# Changing a minibinder against a DUF7832 protein

The target is a DUF7832 domain-containing protein from Cytophagales, possibly a single domain of it.

Target sequence: MEKNIYDNARNHFLGNFPESLPIEQAYVHIGMFLGWIIENELYSEYFEDEAGIQVFRFQRREISCTILSELWDGYLGYELFNRQGNLFAYFYYGGGIYRKDYTDLLAGSLPSIYHVQDTWDNYAKMQAKISERFAQWKELVGEE

Starting binder: MRELTEEEFQDFFRANAEATQAIREESERLGLSDLEFIRLAAEALKGQSAEDRRLLADFFDRQ

Predicted starting complex, target first:
């Protein structure tokens, strides 16, 4: 069985996906989380070895969150994150809290989360929220 | 000594997702704030045995 623990864009665009949207809109929310992981250095040695140029380019805003996710074929799994990244993602992404925050913050007036536009303004809002949750998680659960 | 298998890890992951969803539904029913929901979800995670948390952390270290 494939390791799709956190997310995979395939499950979105092969599922209940709006026919009017381009397929890359299934990648946006995945890319925003991965982008946040990059900026907080929560990626694994494997990810750095395979994707060091993606780290550099994303930090310079040279590739979008969507492109970032597409370069991984929409895959988001525990091999991409270091220990702390995985412990946080297990709680926040795996628990469904990220999806709710993403919906509430960016998609409240939209027909679906897939209608969220991949803009740096939207990324900044999501980045701030994820950082807030990371701080909450560290205080309430701690690093073990 | 004891290490989580991949299959056991997937059971842990599924159970965590289910527990968090149940807490969310109860929080909504009771009209609790977003922060209170997060606190309850975090407490549920900490309420797992110390061994289970160690097994999970060790699993991620091996990846």
């Amino acid at each position: 069985m494939e390791k799709n623990i956190y997310d995979n864009a395939r499950n979105h665009f092969l599922g209940n996906f709006p026919e009017s949207l381009p397929i890359e809109q299934a990648y946006v929310h995945i890319g925003m989380f991965l982008g946040w992981i990059i900026e907080n250095e929560l990626y694994s040695e494997y990810f750095e070895d395979e994707a060091g140029i993606q780290v550099f380019r994303f930090q310079r805003r040279e590739i979008s969150c969507t492109i970032l996710s597409e370069l991984w074929d929409g895959y988001l799994g525990y091999e991409l994150f270091n220990r702390q990244g995985n412990l946080f993602a297990y709680f926040y992404y795996g628990g469904g809290i990220y999806r709710k925050d993403y919906t509430d913050l960016l998609a409240g007036s939209l027909p679906s989360i897939y209608h969220v536009q991949d803009t740096w303004d939207n990324y900044a809002k999501m980045q701030a929220k994820i950082s807030e949750r990371f701080a909450q998680w560290k205080e309430l659960v701690g690093e073990e | 000594m004891r290490e989580l298998t991949e299959e056991e890890f997937q059971d842990f992951f599924r159970a965590n997702a289910e527990a968090t969803q149940a807490i969310r539904e109860e929080s909504e029913r009771l009209g609790l704030s977003d922060l209170e929901f997060i606190r309850l979800a975090a407490e549920a995670l900490k309420g797992q045995s110390a061994e289970d948390r160690r097994l999970l952390a060790d699993f991620f270290d091996r990846q």

All structures and outcomes here come from computation, not from measurement.

## 1. E6D and Q10L

The reference, meaning the best design so far, is initially the starting binder. Its E6 hydrogen-bonds to target Y78, and its Q10 grazes target I5. Is predicted binding up, down or flat after E6D and Q10L?

Sharply down. The variant finds no reliable placement, leaving no contacts to show which change is responsible.

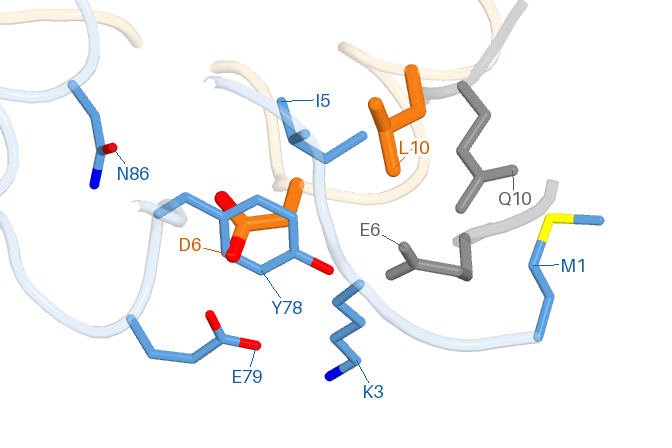
Q10L and E6D near target I5 and Y78, overlaid on the reference pose, with old side chains gray, new ones orange and target residues blue. Here and below, any dashes link polar atoms that lie close in one sampled model; the description keeps to bonds found in a majority of the models.

## 2. N16F and I38V

Binder N16 lies against target Y90 and hydrogen-bonds to its backbone, while binder I38 rests on target I97 and R133. Does the N16F/I38V variant retain, exceed or fall short of the reference's modelled binding?

It falls far short, and the pose shifts. F16 meets target L87, Y90 and F91, but V38 holds no lasting contact and binder T20 leaves target I97. Valine may be too short to anchor helix 2.

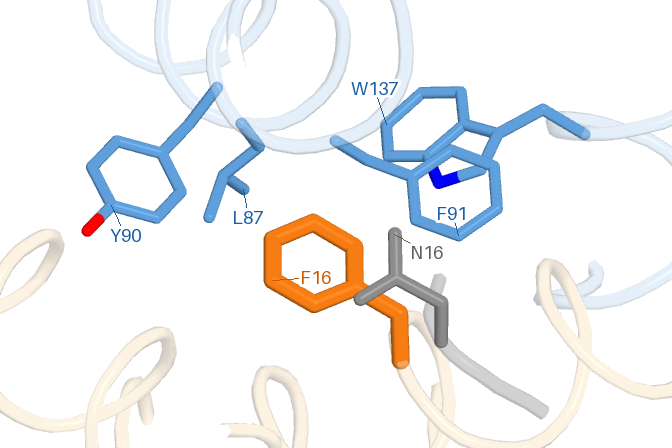
N16F beside target L87, Y90 and F91, with the old binder overlaid on the new pose.

## 3. E6K and D61F

Binder E6 hydrogen-bonds to target Y78, and binder D61 forms a salt bridge with target R83. Do E6K and D61F bring stronger predicted binding?

No, it weakens greatly, and the pose becomes uncertain. Phenylalanine cannot form the salt bridge, and lysine may repel target K3, so either could contribute.

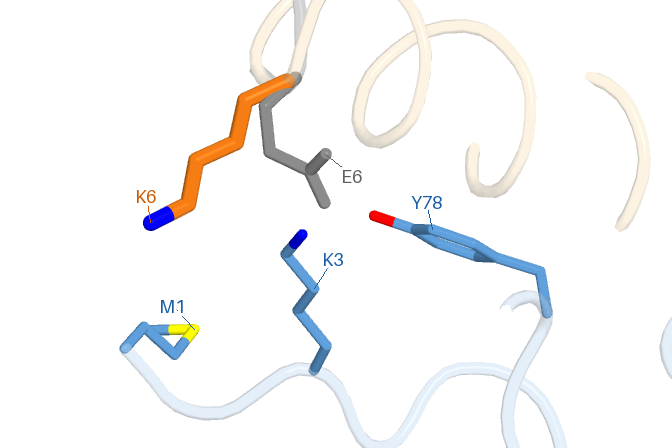
E6K near target K3 and Y78, overlaid on the reference pose.

## 4. R39P and A57S

Binder R39 brushes target L140, and binder A57 brushes target R83 and L87. How should R39P/A57S rank against the reference in predicted binding?

Far below, with no dependable pose. Those light contacts explain little, but proline lacks a backbone amide hydrogen and may disrupt helix 2.

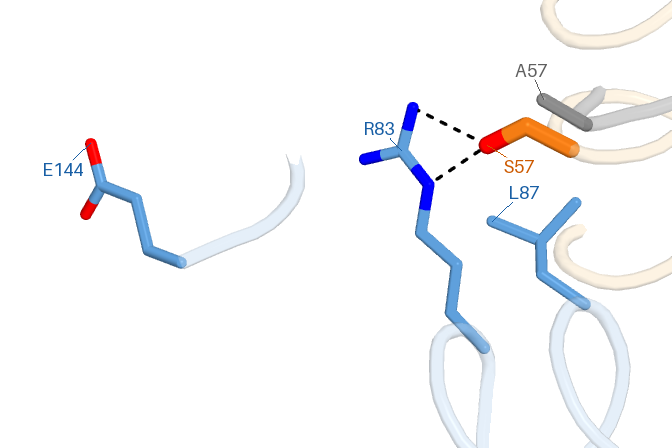
A57S beside target R83 and L87.

## 5. E3R and F13Y

Binder E3 sits in a loop without lasting target contact, while F13 in helix 1 lies against target Y6, Y90 and G94. Suppose E3R and F13Y are introduced: what happens to predicted binding?

It improves, and both changes enter the reference. Y13 keeps the old ring's partners and adds target I5, while R3 stays uninvolved. Extra aromatic packing is a plausible reason, though the two effects are not separated.

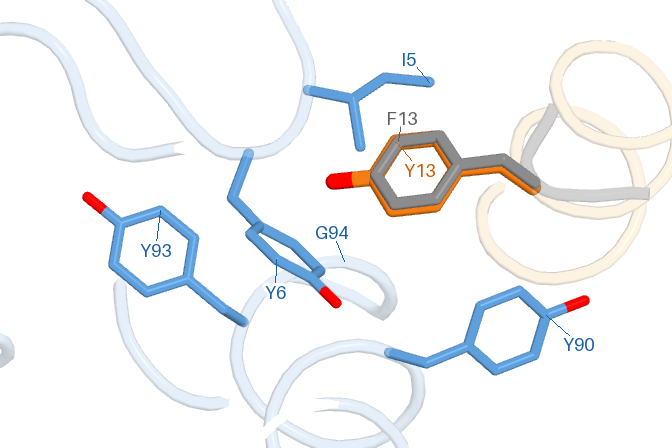
F13Y among target I5, Y6, Y90 and G94.

## 6. A41P and L56M

Binder A41 rests on target F91, and binder L56 on target Y90. Is computed binding up, down or flat after A41P and L56M?

Far down, with no trustworthy pose. Proline probably distorts helix 2 where it meets the target, and flexible methionine may also fit less well than leucine.

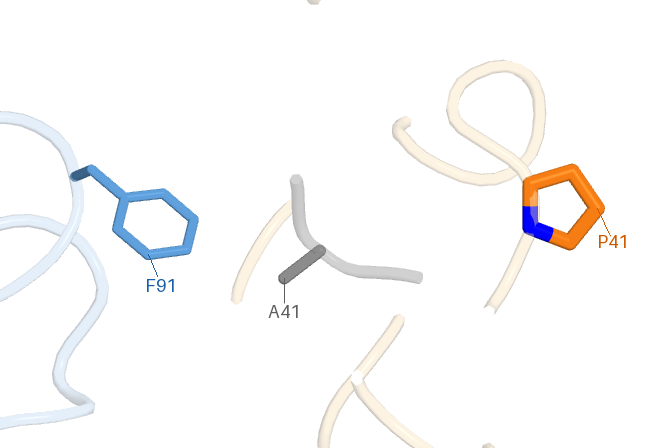
A41P beside target F91, overlaid on the reference pose.

## 7. L56F and Q63V

Binder L56 touches target Y90, and the binder's terminal Q63 touches target Y78. Does L56F/Q63V retain, exceed or fall short of the reference's expected binding?

It falls well short and has no convincing placement. Both replacements of L56 accompany large losses, suggesting that leucine's shape matters, although neither comes alone.

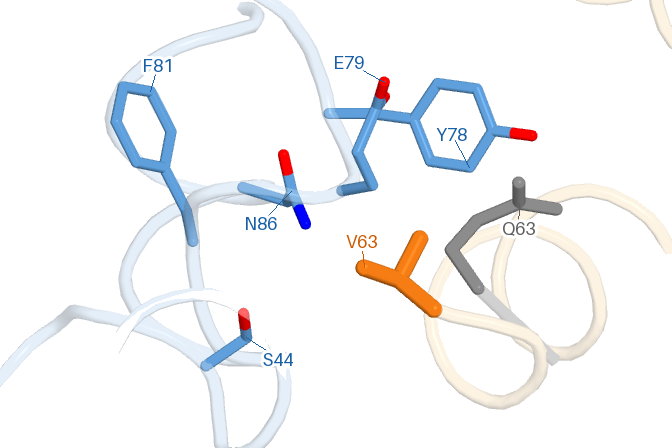
Q63V near target Y78, E79 and N86.

## 8. N16F and A57L

Binder N16 contacts target Y90 and hydrogen-bonds to its backbone, while binder A57 only skims target R83 and L87. Do N16F and A57L bring stronger modelled binding?

Yes, and both join the reference. F16 lies against target Y90, F91 and G94, and L57 settles onto target R83 and L87. Binder Y13 gains a hydrogen bond to the target G94 backbone, and binder D34 switches its salt bridge from target R133 to K100.

The larger nonpolar side chains probably cover more surface, though neither earns sole credit. Since N16F also appears in trial 2, suspicion there falls on I38V.

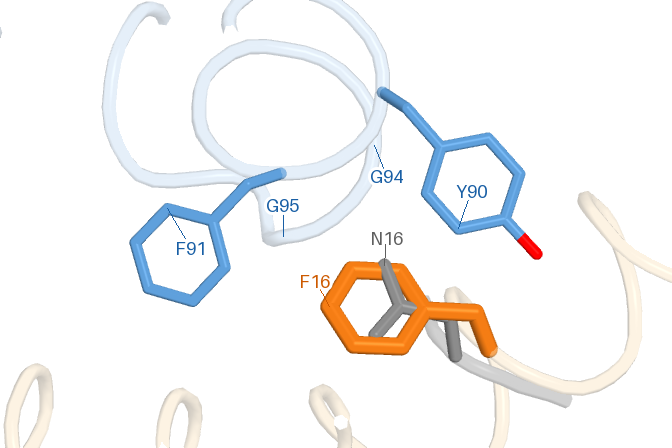
N16F against target Y90, F91 and G94.

## 9. A41I and D61N

Binder A41 contacts target F91, and binder D61 pairs with target R83. Where does A41I/D61N rank against the reference in predicted binding?

Far below, without a reliable pose. Asparagine keeps aspartate's size but lacks its charge. As in trial 3, losing the salt bridge may matter, though A41I could contribute.

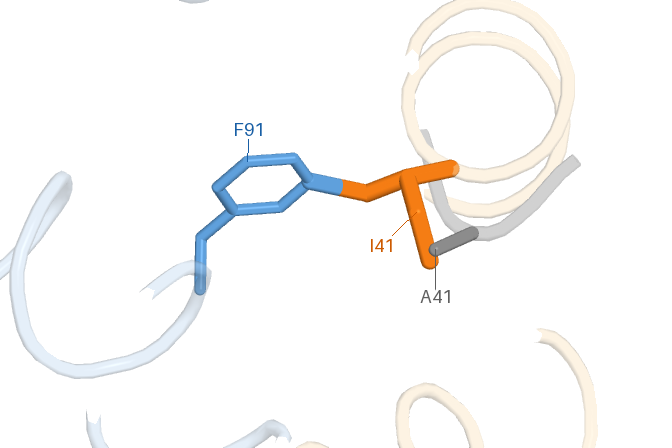
A41I beside target F91.

## 10. F12T and Y13E

Binder F12 hydrogen-bonds through its backbone to target Y90. Binder Y13 covers target I5, Y6, Y90 and G94, hydrogen-bonding to the G94 backbone. What would F12T and Y13E do to predicted binding?

It would weaken severely, leaving the pose unresolved. Removing two rings and placing a charge against a largely nonpolar patch probably undermines helix 1's packing.

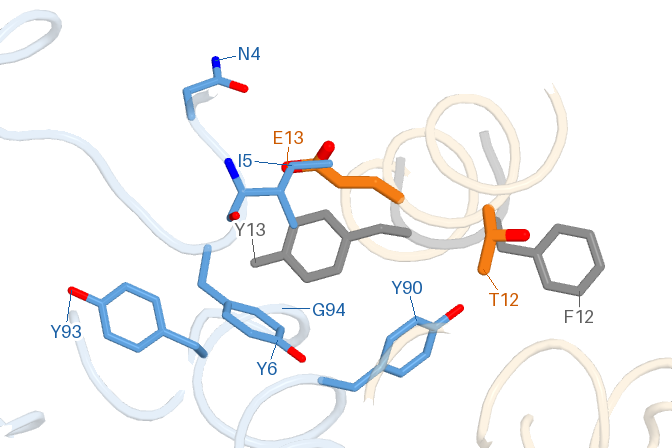
Y13E and F12T near target I5, Y6, Y90 and G94, overlaid on the reference pose.

## 11. F12Y and A41V

Binder F12 makes a backbone hydrogen bond to target Y90, and binder A41 touches target F91. Is modelled binding up, down or flat after F12Y and A41V?

About flat, so the reference stays. Both contacts survive, binder T20 gains a hydrogen bond to the target G94 backbone, and binder A42 reaches target L140. These conservative changes seem to fit without adding much.

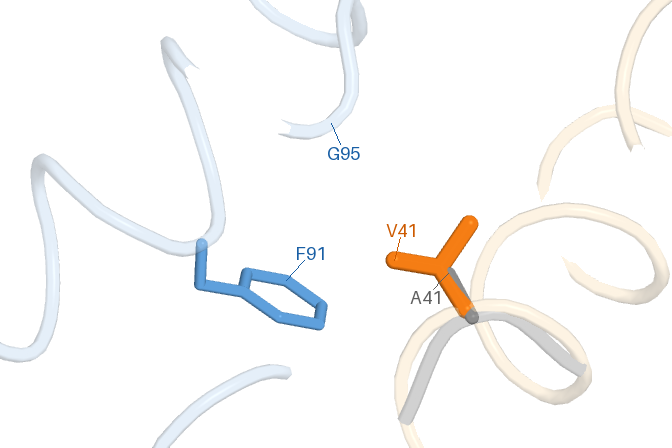
A41V near target F91 and G95.

## 12. F59L and F60M

In helix 3, binder F59 rests on target Y78, and binder F60 on target N86, L87 and Y90. Does F59L/F60M retain, exceed or fall short of the reference's computed binding?

It falls far short, with no credible pose. Both replacements remain hydrophobic, which suggests that at least one site needs a broad, flat ring.

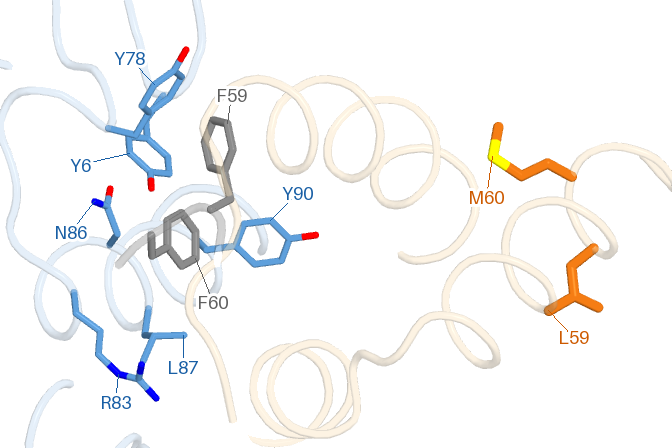
F60M and F59L near target Y78, N86, L87 and Y90, overlaid on the reference pose.

## 13. E6D and I38A

Binder E6 now forms a salt bridge with target K3, touches and hydrogen-bonds to Y78, and sits near the like-charged E79. Binder I38 contacts target F91, I97 and R133. Do E6D and I38A strengthen predicted binding?

No, it drops steeply, and the pose moves. Neither shortened residue keeps a lasting contact, and binder F9 leaves target I5. As in trial 2, shrinking I38 may remove an anchor, although E6D also features in an earlier loss.

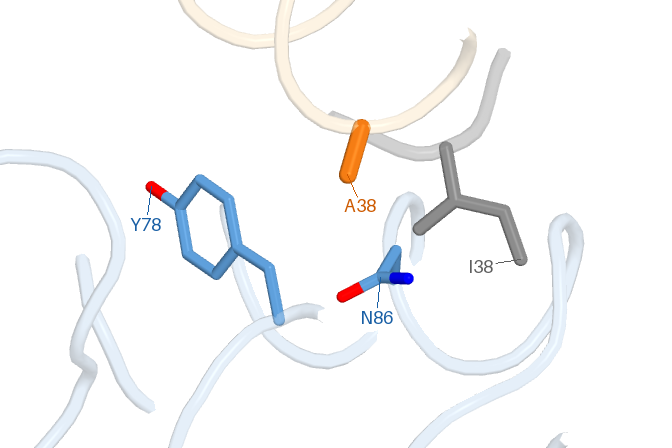
I38A with target Y78 and N86 drawn, and the old binder overlaid on the new pose.

## 14. T20S and A41I

Binder T20 lies against target G95, and binder A41 against target F91. How should T20S/A41I rank in expected binding?

Roughly level with the reference, which is kept. S20 still touches target G95, and I41 reaches target I97 as well as F91. Isoleucine apparently can fit here, making D61N the likelier cause of the loss in trial 9.

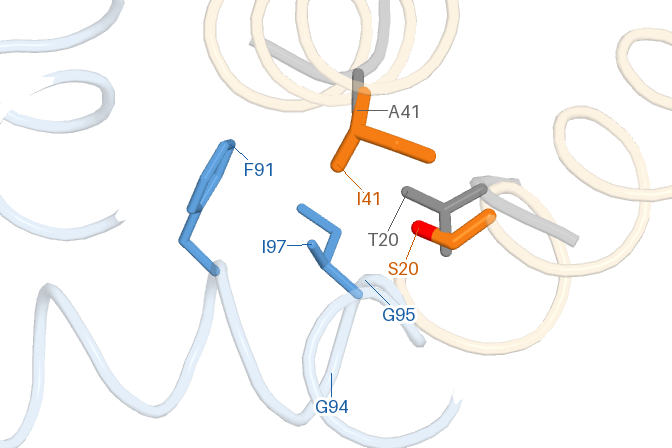
A41I and T20S near target F91, G95 and I97.

## 15. E6A and Q10M

Binder E6 interacts with target K3 and Y78, close to the like-charged E79, and binder Q10 rests on target I5. Suppose E6A and Q10M are introduced: what becomes of predicted binding?

Little changes, and the reference stands. A6 just grazes target Y78, M10 keeps the I5 contact, and binder F9 loses its own. E6's polar bonds therefore seem dispensable, perhaps offset by repulsion from E79 or replaced by methionine's packing. Their loss alone does not explain the earlier drops.

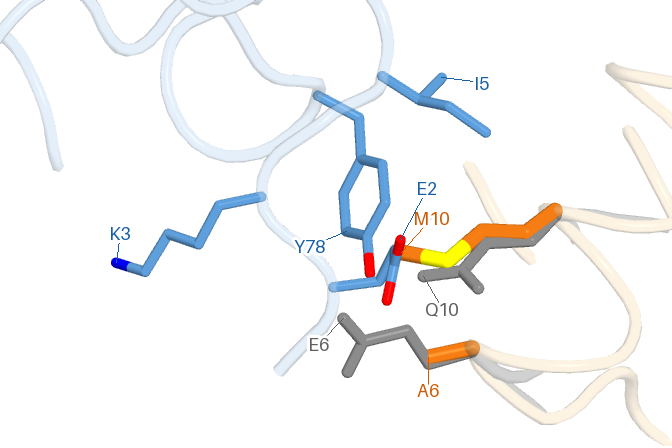
E6A and Q10M near target K3, I5 and Y78.

## 16. R24D and L57K

Binder R24 touches target K100 despite their like charges, and binder L57 lies against target R83 and L87. Is computed binding up, down or flat after R24D and L57K?

Steeply down, with no dependable pose, so neither is kept. Lysine puts a positive charge beside target R83 and nonpolar L87. Aspartate might attract target K100 but could repel nearby D101 and D104, so the cause remains open.

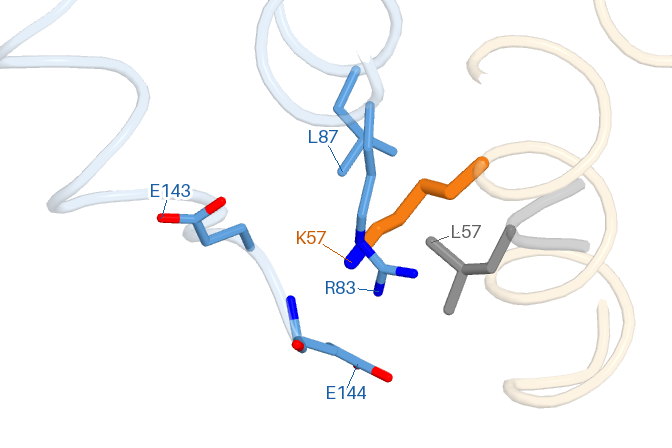
L57K near target R83 and L87, overlaid on the reference pose.

## What the target asks of a binder

The best design comes from trial 8 and carries E3R, F13Y, N16F and A57L. It has a confidently modelled interface and far better predicted binding than the start.

Final binder: MRRLTEEEFQDFYRAFAEATQAIREESERLGLSDLEFIRLAAEALKGQSAEDRRLLLDFFDRQ

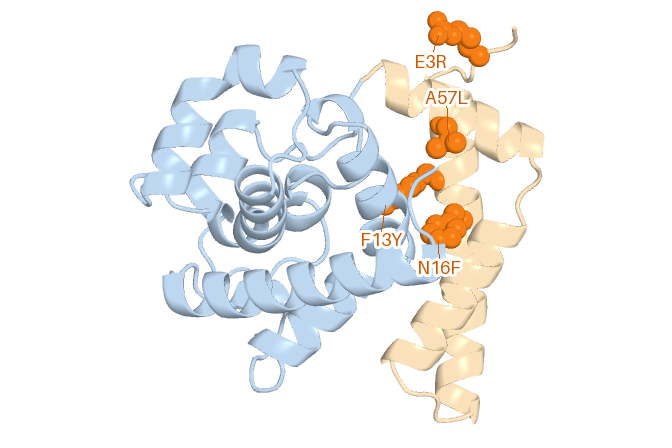
The final complex, with the target pale blue, the binder pale orange and the changed side chains as orange spheres.

Because changes come in pairs, individual preferences are inferences. The predictions favor broad nonpolar coverage around target Y90 and F91. That means aromatic rings at binder positions 12, 13 and 16, with F59 on target Y78 and F60 on target L87 and Y90. They also favor binder I38 against target F91 and I97, leucines at binder positions 56 and 57, and binder D61 paired with target R83.

Binder position 41 can accept alanine, valine or isoleucine, and positions 6, 10 and 20 allow some variation. The predictions argue against prolines in helix 2, shrinking I38, neutralizing D61, placing charges at 13 or 57, and using aspartate or lysine at 6.